A protein face that mixes acids, bases and greasy side chains is an awkward thing to bind: a partner must cover the nonpolar patches while compensating each polar group it takes away from water. Here that face is formed by strands and loops of a putative oligoketide cyclase/lipid transport protein from Halieaceae, possibly a single domain of it, and the binder is an antibody Fv.

Target: MIEINRSALLPYSARQLFDLVSEISAYPDYIPGCTGAKLLGQWERGVEAELTVSALGVKQSFATRNTVIDGQEIRMELLNGPLQHLVGRWLFKPLSDSACKIELNLIFETTGSLKKIAAKQLVERTSTTVVDALIQQAHKLFGRAS

Starting binder: VH: QVQLTESGPGLVAPSQSLSITCTVSGFSLTSYNIHWVRQPPGKGLEWLVVIWSDDDKDYNSALKSRLSISKDNSKSQVFLKMNSLQTDDTAMYYCARFYSLDYWGQGTTLTVSS VL: DIELTQSPATLSVTPGDSVSLSCRASQSISFALHWYQQKSHESPRLLIKYASESLSGIPSRFSGSGSGTDFTLSINSVETEDFGMYFCQQSFTLPYTFGGGTKLEIK

Modelled complex:
């Protein structure tokens, strides 16, 4: 089992950061390796989405069921993809009205085939850089002129 | 409405094989993984096996030599077999859905008695 | 295999009391911890998933907390229908494992 844990302290509200992360259609614009994002539908407690990621010459799509606690948490559970299981969460912890600690926790595992080994490496590479991409996008969208 | 239902033989003699079926409704086996869990009378829960949405499989290593699992996505059925039954295989057998085991069947009792 | 240790083994309370049930993992399982209630002659019922996530149809008096190795299920103002067995389960790594359970009983 592989665990990725990342966090950042940002001078933006939990609402701003939650809304940024919730806009999955924008991910290909700023997340390295994300080449596609589409909304597959809604369900009682959130959305189903598909992300397409590419790195190291490998391109894979991941469909997740996302559960939303508005302004606080986004949880992701793999429905379809090249992994046996993937579960993740974003946490948006307010430090003040204008500051937030964001956390990304991912748990995933693959066994067996070469396809699943390549997908594991793709998820590891993409997920280790996604928080940095979010930070840069947040500064771009919410930062004052510099 | 998500539902899982187990069906099995009830009583078997030692050394025979168990075959039980989990029939599901309200979701697709191409999107959700299915697990088998057993509970001996008055005891705790033991995880047995998973069949993943892509038909890949993982087994409890202590039981792997005696277990097999398969599914028919179009019939919404998952099939568990266990060979070489012994009396300590007597338990309630459940199927359950997904990583958090969010829905369980009612279970089917297996008694292994000589 | 990851061992889950639940404590106490038995908890005797009066309806209206608030209680906490403990589950400790032998190694970090991140947030991949789930709580179940099992009443006599019934299948387990999921109460809390992923340490703290509430579920539709589960009374709000049930809540969960923790991450890593230490997890807690809290029941605020126990009701008579809450008596039974409570299990934790980890989905961090295979084989999935369950705690030995805590029996919640009337005092």
């Amino acid at each position: 089992m592989i665990e990725i844990n990342r966090s950042a302290l940002l001078p933006y509200s939990a609402r701003q950061l939650f809304d940024l992360v919730s806009e999955i259609s924008a991910y290909p614009d700023y997340i390295p390796g994300c080449t596609g994002a589409k909304l597959l539908g809604q369900w009682e407690r959130g959305v189903e989405a598909e992300l397409t990621v590419s790195a190291l010459g490998v391109k894979q799509s991941f469909a997740t069921r996302n559960t939303v606690i508005d302004g606080q948490e986004i949880r992701m559970e793999l429905l379809n993809g090249p992994l046996q299981h993937l579960v993740g969460r974003w946490l948006f912890k307010p430090l003040s009205d204008s500051a937030c600690k964001i956390e990304l926790n991912l748990i995933f595992e693959t066994t067996g085939s070469l396809k699943k080994i390549a997908a594991k490496q793709l998820v590891e590479r993409t997920s280790t850089t996604v928080v940095d991409a979010l930070i840069q996008q947040a500064h771009k969208l919410f930062g004052r002129a510099s | 409405q998500v539902q899982l239902t187990e069906s099995g033989p009830g009583l078997v003699a030692p050394s025979q094989s168990l075959s039980i079926t989990c029939t599901v409704s309200g979701f697709s086996l191409t999107s959700y993984n299915i697990h088998w869990v057993r509970q001996p009378p008055g005891k705790g829960l033991e995880w047995l096996v998973v069949i993943w949405s892509d038909d890949d499989k993982d087994y409890n290593s202590a039981l792997k030599s005696r277990l097999s699992i398969s599914k028919d996505n179009s019939k919404s059925q998952v099939f568990l077999k266990m060979n070489s039954l012994q009396t300590d295989d007597t338990a309630m057998y459940y199927c359950a859905r997904f990583y958090s085991l969010d829905y369980w069947g009612q279970g089917t009792t297996l008694t292994v008695s000589s | 295999d990851i061992e889950l240790t639940q404590s106490p083994a038995t908890l005797s309370v009066t309806p209206g009391d608030s209680v906490s049930l403990s589950c400790r993992a032998s190694q970090s399982i991140s947030f991949a911890l789930h709580w179940y209630q099992q009443k006599s002659h019934e299948s387990p019922r999921l109460l809390i998933k992923y340490a703290s996530e509430s579920l539709s149809g589960i009374p709000s008096r049930f809540s969960g907390s923790g991450s890593g190795t230490d997890f807690t299920l809290s029941i605020n103002s126990v009701e008579t229908e809450d008596f039974g067995m409570y299990f934790c389960q980890q989905s961090f790594t295979l084989p999935y494992t369950f705690g030995g359970g805590t029996k919640l009983e009337i005092k």

Every structure and outcome below is a computational prediction about the interface, not a measurement. Binder residues carry H: (heavy chain) or L: (light chain), and target residues have no prefix. Numbering runs sequentially along each chain rather than following an antibody convention. Each mutant is made from, and compared with, the best design so far.

Problem. H:D56, in CDR-H2, hydrogen-bonds to Q84 and forms a salt bridge with K116. True or false: H:D56G weakens predicted binding?

Solution. True, and the starting design stays. The mutant cannot be placed confidently on the target. Glycine probably forfeits both polar contacts and may also loosen the loop.

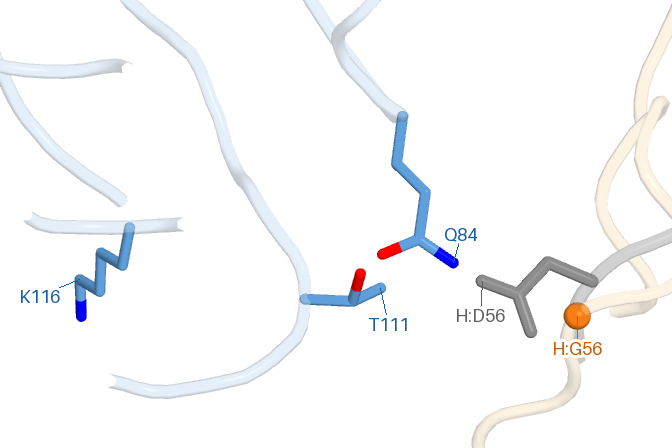
H:D56G near Q84, T111 and K116, with the old side chain gray, the new one orange and target residues blue. Dashes in these pictures mark polar contacts in a single prediction; the text follows the consensus of the predictions, so the two can differ.

Problem. H:T30, in CDR-H1, only grazes L79 and N80. Is there any binding benefit from H:T30V?

Solution. No predicted benefit and no harm, so the change is not kept. Valine still brushes N80. Trading a hydroxyl for a methyl probably matters little this far out on the rim.

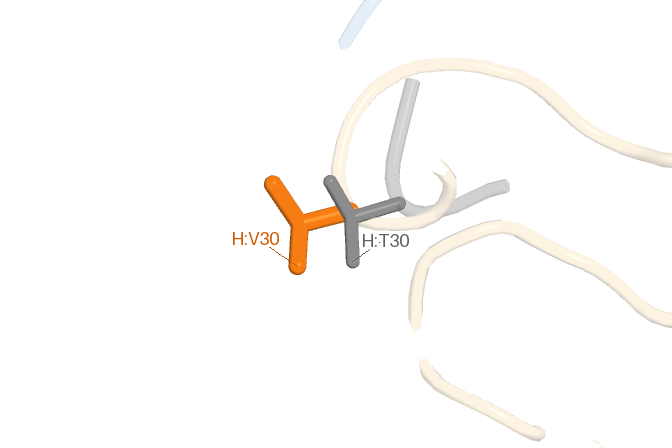
H:T30V, with no target residue close enough to draw.

Problem. L:Y50, in CDR-L2, lies against R75, E77 and V87, hydrogen-bonding to E77 and, through its backbone, to R75. What happens to binding with L:Y50G?

Solution. Binding probably deteriorates, and the change is dropped. No reliable pose emerges. Removing the ring likely leaves a gap over the target's strands.

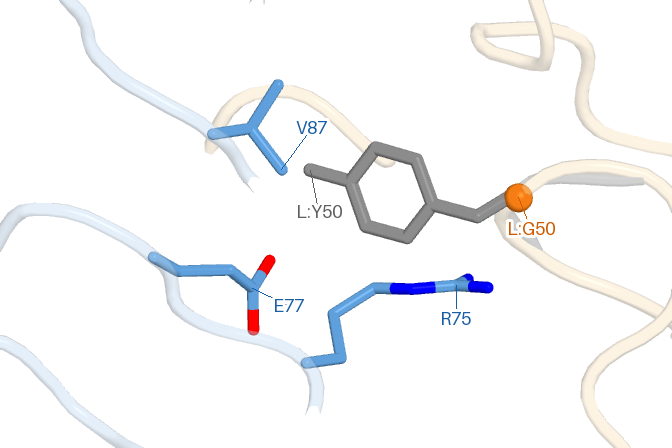
L:Y50G laid onto the earlier pose, with R75, E77 and V87.

Problem. H:Y32, in CDR-H1, hydrogen-bonds to R65 and packs against R65 and L79. L:S30, in CDR-L1, hydrogen-bonds to E3 and touches I107, while L:Y50 covers R75, E77 and V87. How does H:Y32L/L:S30T/L:Y50W compare with the best design so far?

Solution. It is predicted to underperform badly, with no dependable pose, and is discarded. Both tyrosine hydroxyls are gone, and tryptophan and threonine add bulk, but the blame cannot be assigned to any one change.

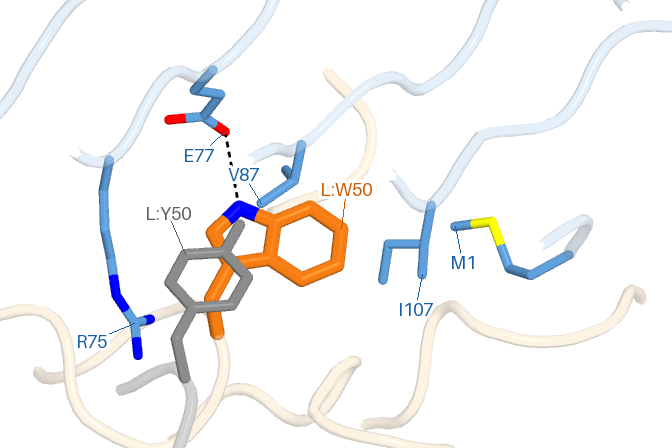
L:Y50W with M1, R75, E77, V87 and I107.

Problem. H:W52, in CDR-H2, rests against Q84. True or false: H:W52Y weakens predicted binding?

Solution. False: predicted binding strengthens, and this becomes the best design so far. Tyrosine itself only skims Q84, but the pose shifts. H:F98 now packs against H85, H:Y99 reaches M1, and L:Y50 hydrogen-bonds to H85. Meanwhile H:Y32 leaves L79, H:D54 loses its salt bridge with K116, and H:D56 loses its hydrogen bond to Q84. The smaller ring may let the whole Fv settle more favorably.

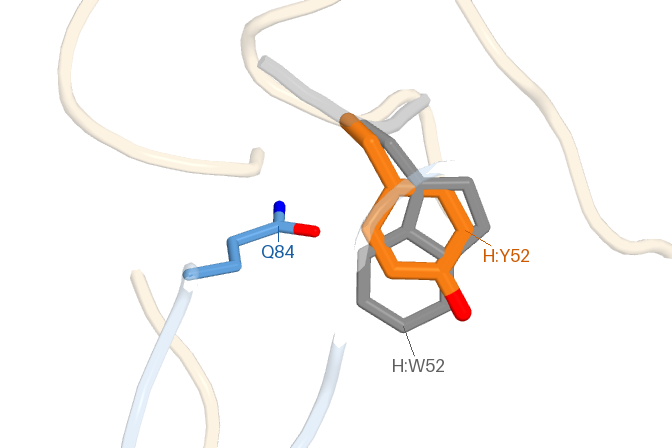
H:W52Y beside Q84, with the old binder laid onto the new pose.

Problem. L:Y50 now hydrogen-bonds to H85 and packs against V87 and I107, keeping its backbone bond to R75. Does L:Y50D bring any benefit?

Solution. None. It is a severe predicted liability, leaves the pose uncertain and is not kept. Aspartate, like glycine, probably cannot cover V87 and I107, and it brings a charge to a nonpolar patch.

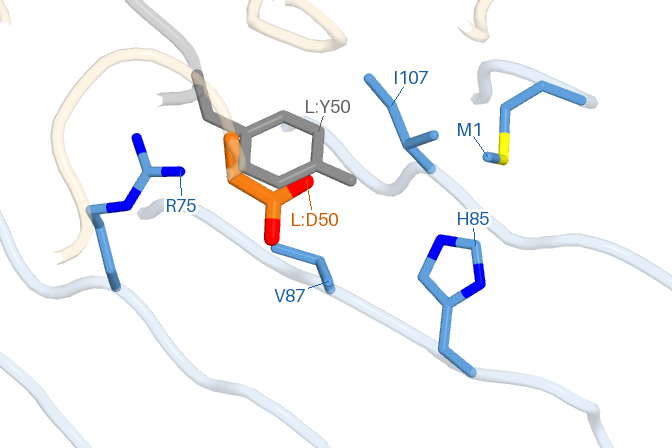
L:Y50D with M1, R75, H85, V87 and I107.

Problem. H:F98, in CDR-H3, packs against H85. What happens to binding when the binder carries H:F98K?

Solution. Binding probably improves, and the change is carried forward. Lysine forms a salt bridge with E77. Its long, flexible chain reaches an acid that phenylalanine could not pair with, which seems worth more than the lost ring contact.

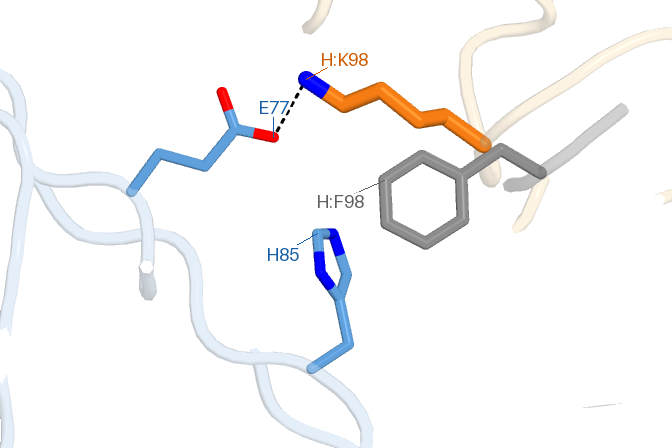
H:F98K with E77 and H85.

Problem. H:Y52 now packs against Q84, and L:S30 touches and hydrogen-bonds to E3. Evaluate H:Y52I/L:S30T against the best design so far.

Solution. It probably falls far short and is set aside, with no convincing placement on the target. Isoleucine lacks a flat face to lay on Q84, and threonine's methyl may crowd E3. Either could be responsible.

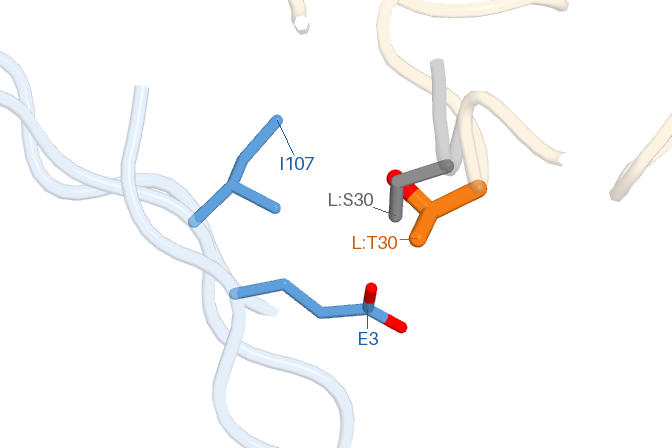
L:S30T with E3 and I107.

Problem. H:D54, in CDR-H2, just brushes Q84 and T111, and H:D56 has no lasting contact. L:Y50 still meets H85, V87 and I107. True or false: H:D54V/H:D56P/L:Y50R weakens predicted binding?

Solution. True, and greatly, so none of the changes is kept. The pose becomes unreliable. Given the earlier single changes at L:Y50, losing that ring is a plausible cause, though valine and proline could also distort CDR-H2.

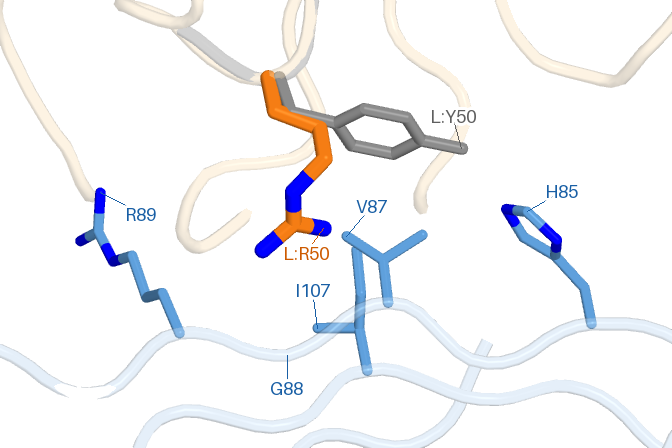
L:Y50R laid onto the earlier pose, with H85, V87, G88, R89 and I107.

Problem. H:D54 still only grazes Q84 and T111, and H:D56 holds nothing steadily. Is there any benefit from H:D54N/H:D56E?

Solution. Yes, a predicted benefit, and both changes are adopted. H:N54 and H:E56 each hydrogen-bond to Q84, and H:E56 also packs against T111 and bonds to the backbone of G112. Glutamate's extra methylene probably supplies reach, while asparagine adds a hydrogen-bond donor and removes a neighboring negative charge. The credit belongs to the pair.

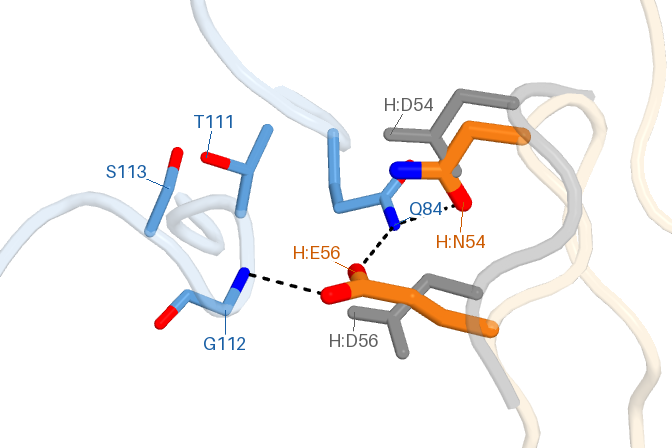
H:D54N/H:D56E with Q84, T111, G112 and S113.

Problem. H:Y99, in CDR-H3, packs against M1 and H85, while L:S91, in CDR-L3, makes only glancing contact with M1. What does H:Y99I/L:S91N do to binding?

Solution. Binding probably deteriorates sharply, and the mutant, which lacks a trustworthy pose, is dropped. Isoleucine may be unable to span M1 and H85 as the ring does, but the larger asparagine could also interfere.

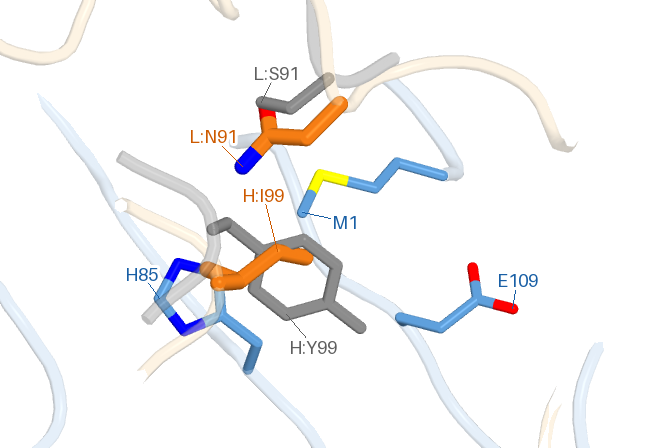
H:Y99I/L:S91N with M1, H85 and E109.

Problem. H:Y52 lies on Q84, and L:S91 skims M1. L:F92, in CDR-L3, packs against M1, E3 and I107 and shares a backbone hydrogen bond with M1. How does H:Y52K/L:S91D/L:F92N compare with the best design so far?

Solution. It is expected to do far worse and is not retained. Its position on the target is unresolved. Two packing rings disappear and two charges arrive together, so the individual costs are unknown.

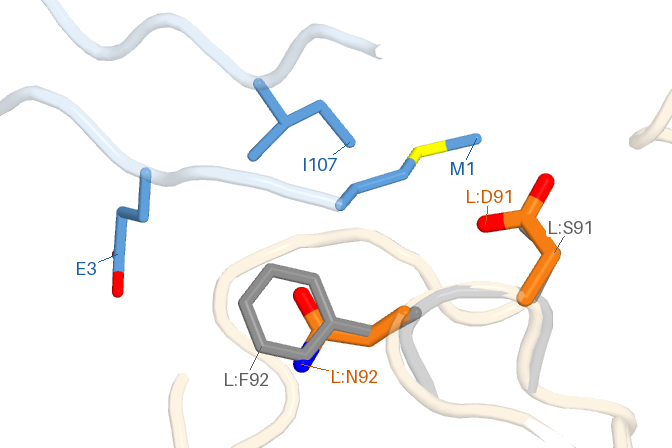
L:S91D/L:F92N laid onto the earlier pose, with M1, E3 and I107.

Problem. L:S52, in CDR-L2, hydrogen-bonds to R75 through both its backbone and its side chain. True or false: L:S52E weakens predicted binding?

Solution. False: predicted binding barely shifts, and serine stays. Glutamate gives up the bonds to R75 and sits near the like-charged E73. These contacts do not explain why it is tolerated.

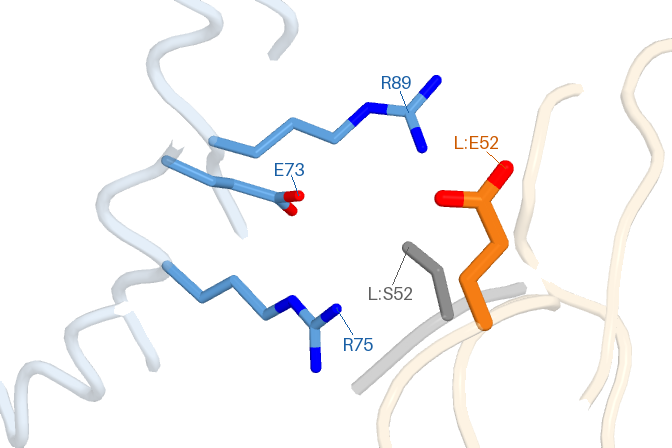
L:S52E with E73, R75 and R89.

Problem. H:E56 hydrogen-bonds to Q84 and the G112 backbone and touches T111, while H:Y99 packs against M1 and H85. Is anything gained from H:E56L/H:Y99F?

Solution. No. The pair is a major predicted liability, yields no confident pose and is discarded. Leucine cannot make glutamate's hydrogen bonds, which is a likely cause, although the missing tyrosine hydroxyl may also count.

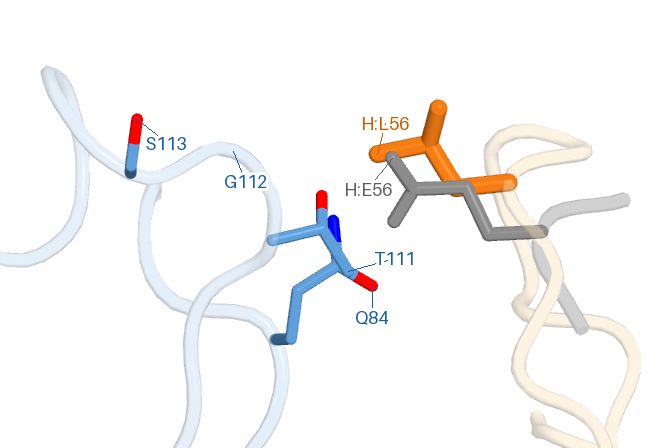
H:E56L with Q84, T111, G112 and S113.

Problem. L:I29 in CDR-L1 and L:L94 in CDR-L3 have no steady target contacts, and L:L55 in CDR-L2 only brushes R45. What happens to binding with L:I29V/L:L55M/L:L94K?

Solution. Binding probably improves, and all three changes are kept. L:K94 forms a salt bridge with E109, while L:V29 and L:M55 make no lasting contact. The new charge pair is the most visible explanation, but it is not tested alone.

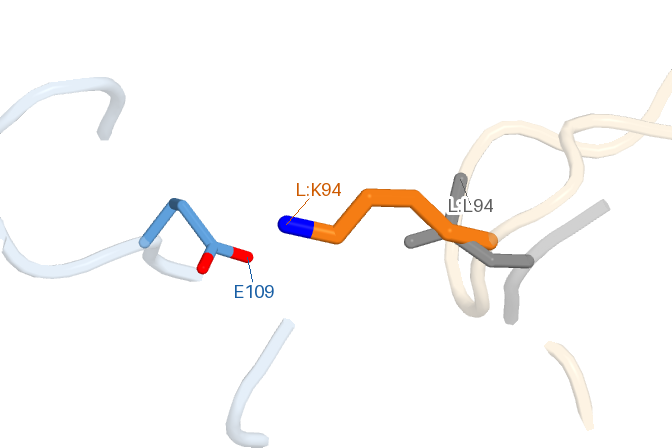
L:L94K with E109.

The best design overall carries H:W52Y/H:D54N/H:D56E/H:F98K/L:I29V/L:L55M/L:L94K. It has a confidently modelled interface and is predicted to bind far better than the starting design.

Final binder: VH: QVQLTESGPGLVAPSQSLSITCTVSGFSLTSYNIHWVRQPPGKGLEWLVVIYSNDEKDYNSALKSRLSISKDNSKSQVFLKMNSLQTDDTAMYYCARKYSLDYWGQGTTLTVSS VL: DIELTQSPATLSVTPGDSVSLSCRASQSVSFALHWYQQKSHESPRLLIKYASESMSGIPSRFSGSGSGTDFTLSINSVETEDFGMYFCQQSFTKPYTFGGGTKLEIK

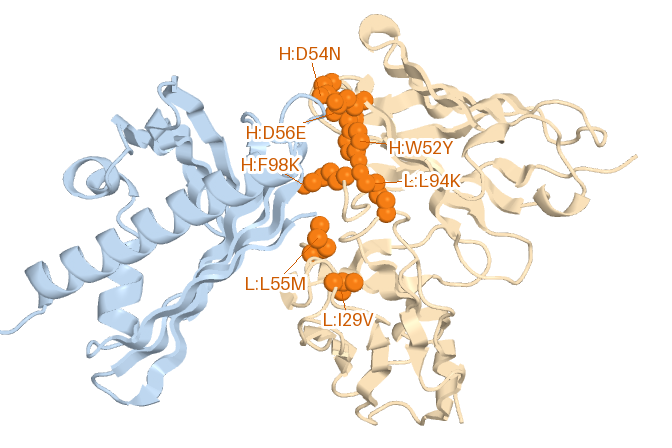
The final complex, with the target pale blue, the binder pale orange and side chains that differ from the start as orange spheres.

For this target, the predictions favor an aromatic center with well-matched polar groups around it. L:F31 and L:Y50 cover the strand surface around V87 and I107, L:F92 covers M1, E3 and I107, and H:Y99 spans M1 and H85. Tyrosine suits L:Y50 in particular, since it both packs and hydrogen-bonds to H85. At Q84, the favored arrangement is tyrosine at H:Y52, in preference to tryptophan, beside the hydrogen-bonding pair H:N54 and H:E56, with the glutamate extending to G112.

The target's acids appear to want lysines: H:K98 and the framework residue L:K49 pair with E77, and L:K94 pairs with E109. Along the edge, L:E53 pairs with R45, and the small hydroxyls of L:S30, L:S52 and L:S56 meet E3, R75 and E44.

The predictions argue most directly against removing the L:Y50 ring or putting glycine in place of the acid at H:D56. Mutants that replace H:Y52, L:F92, H:Y99, H:E56 or L:S30 also fare badly, though always with other changes present, so those warnings are less certain. Rim changes such as H:T30V and L:S52E are expected to make little difference.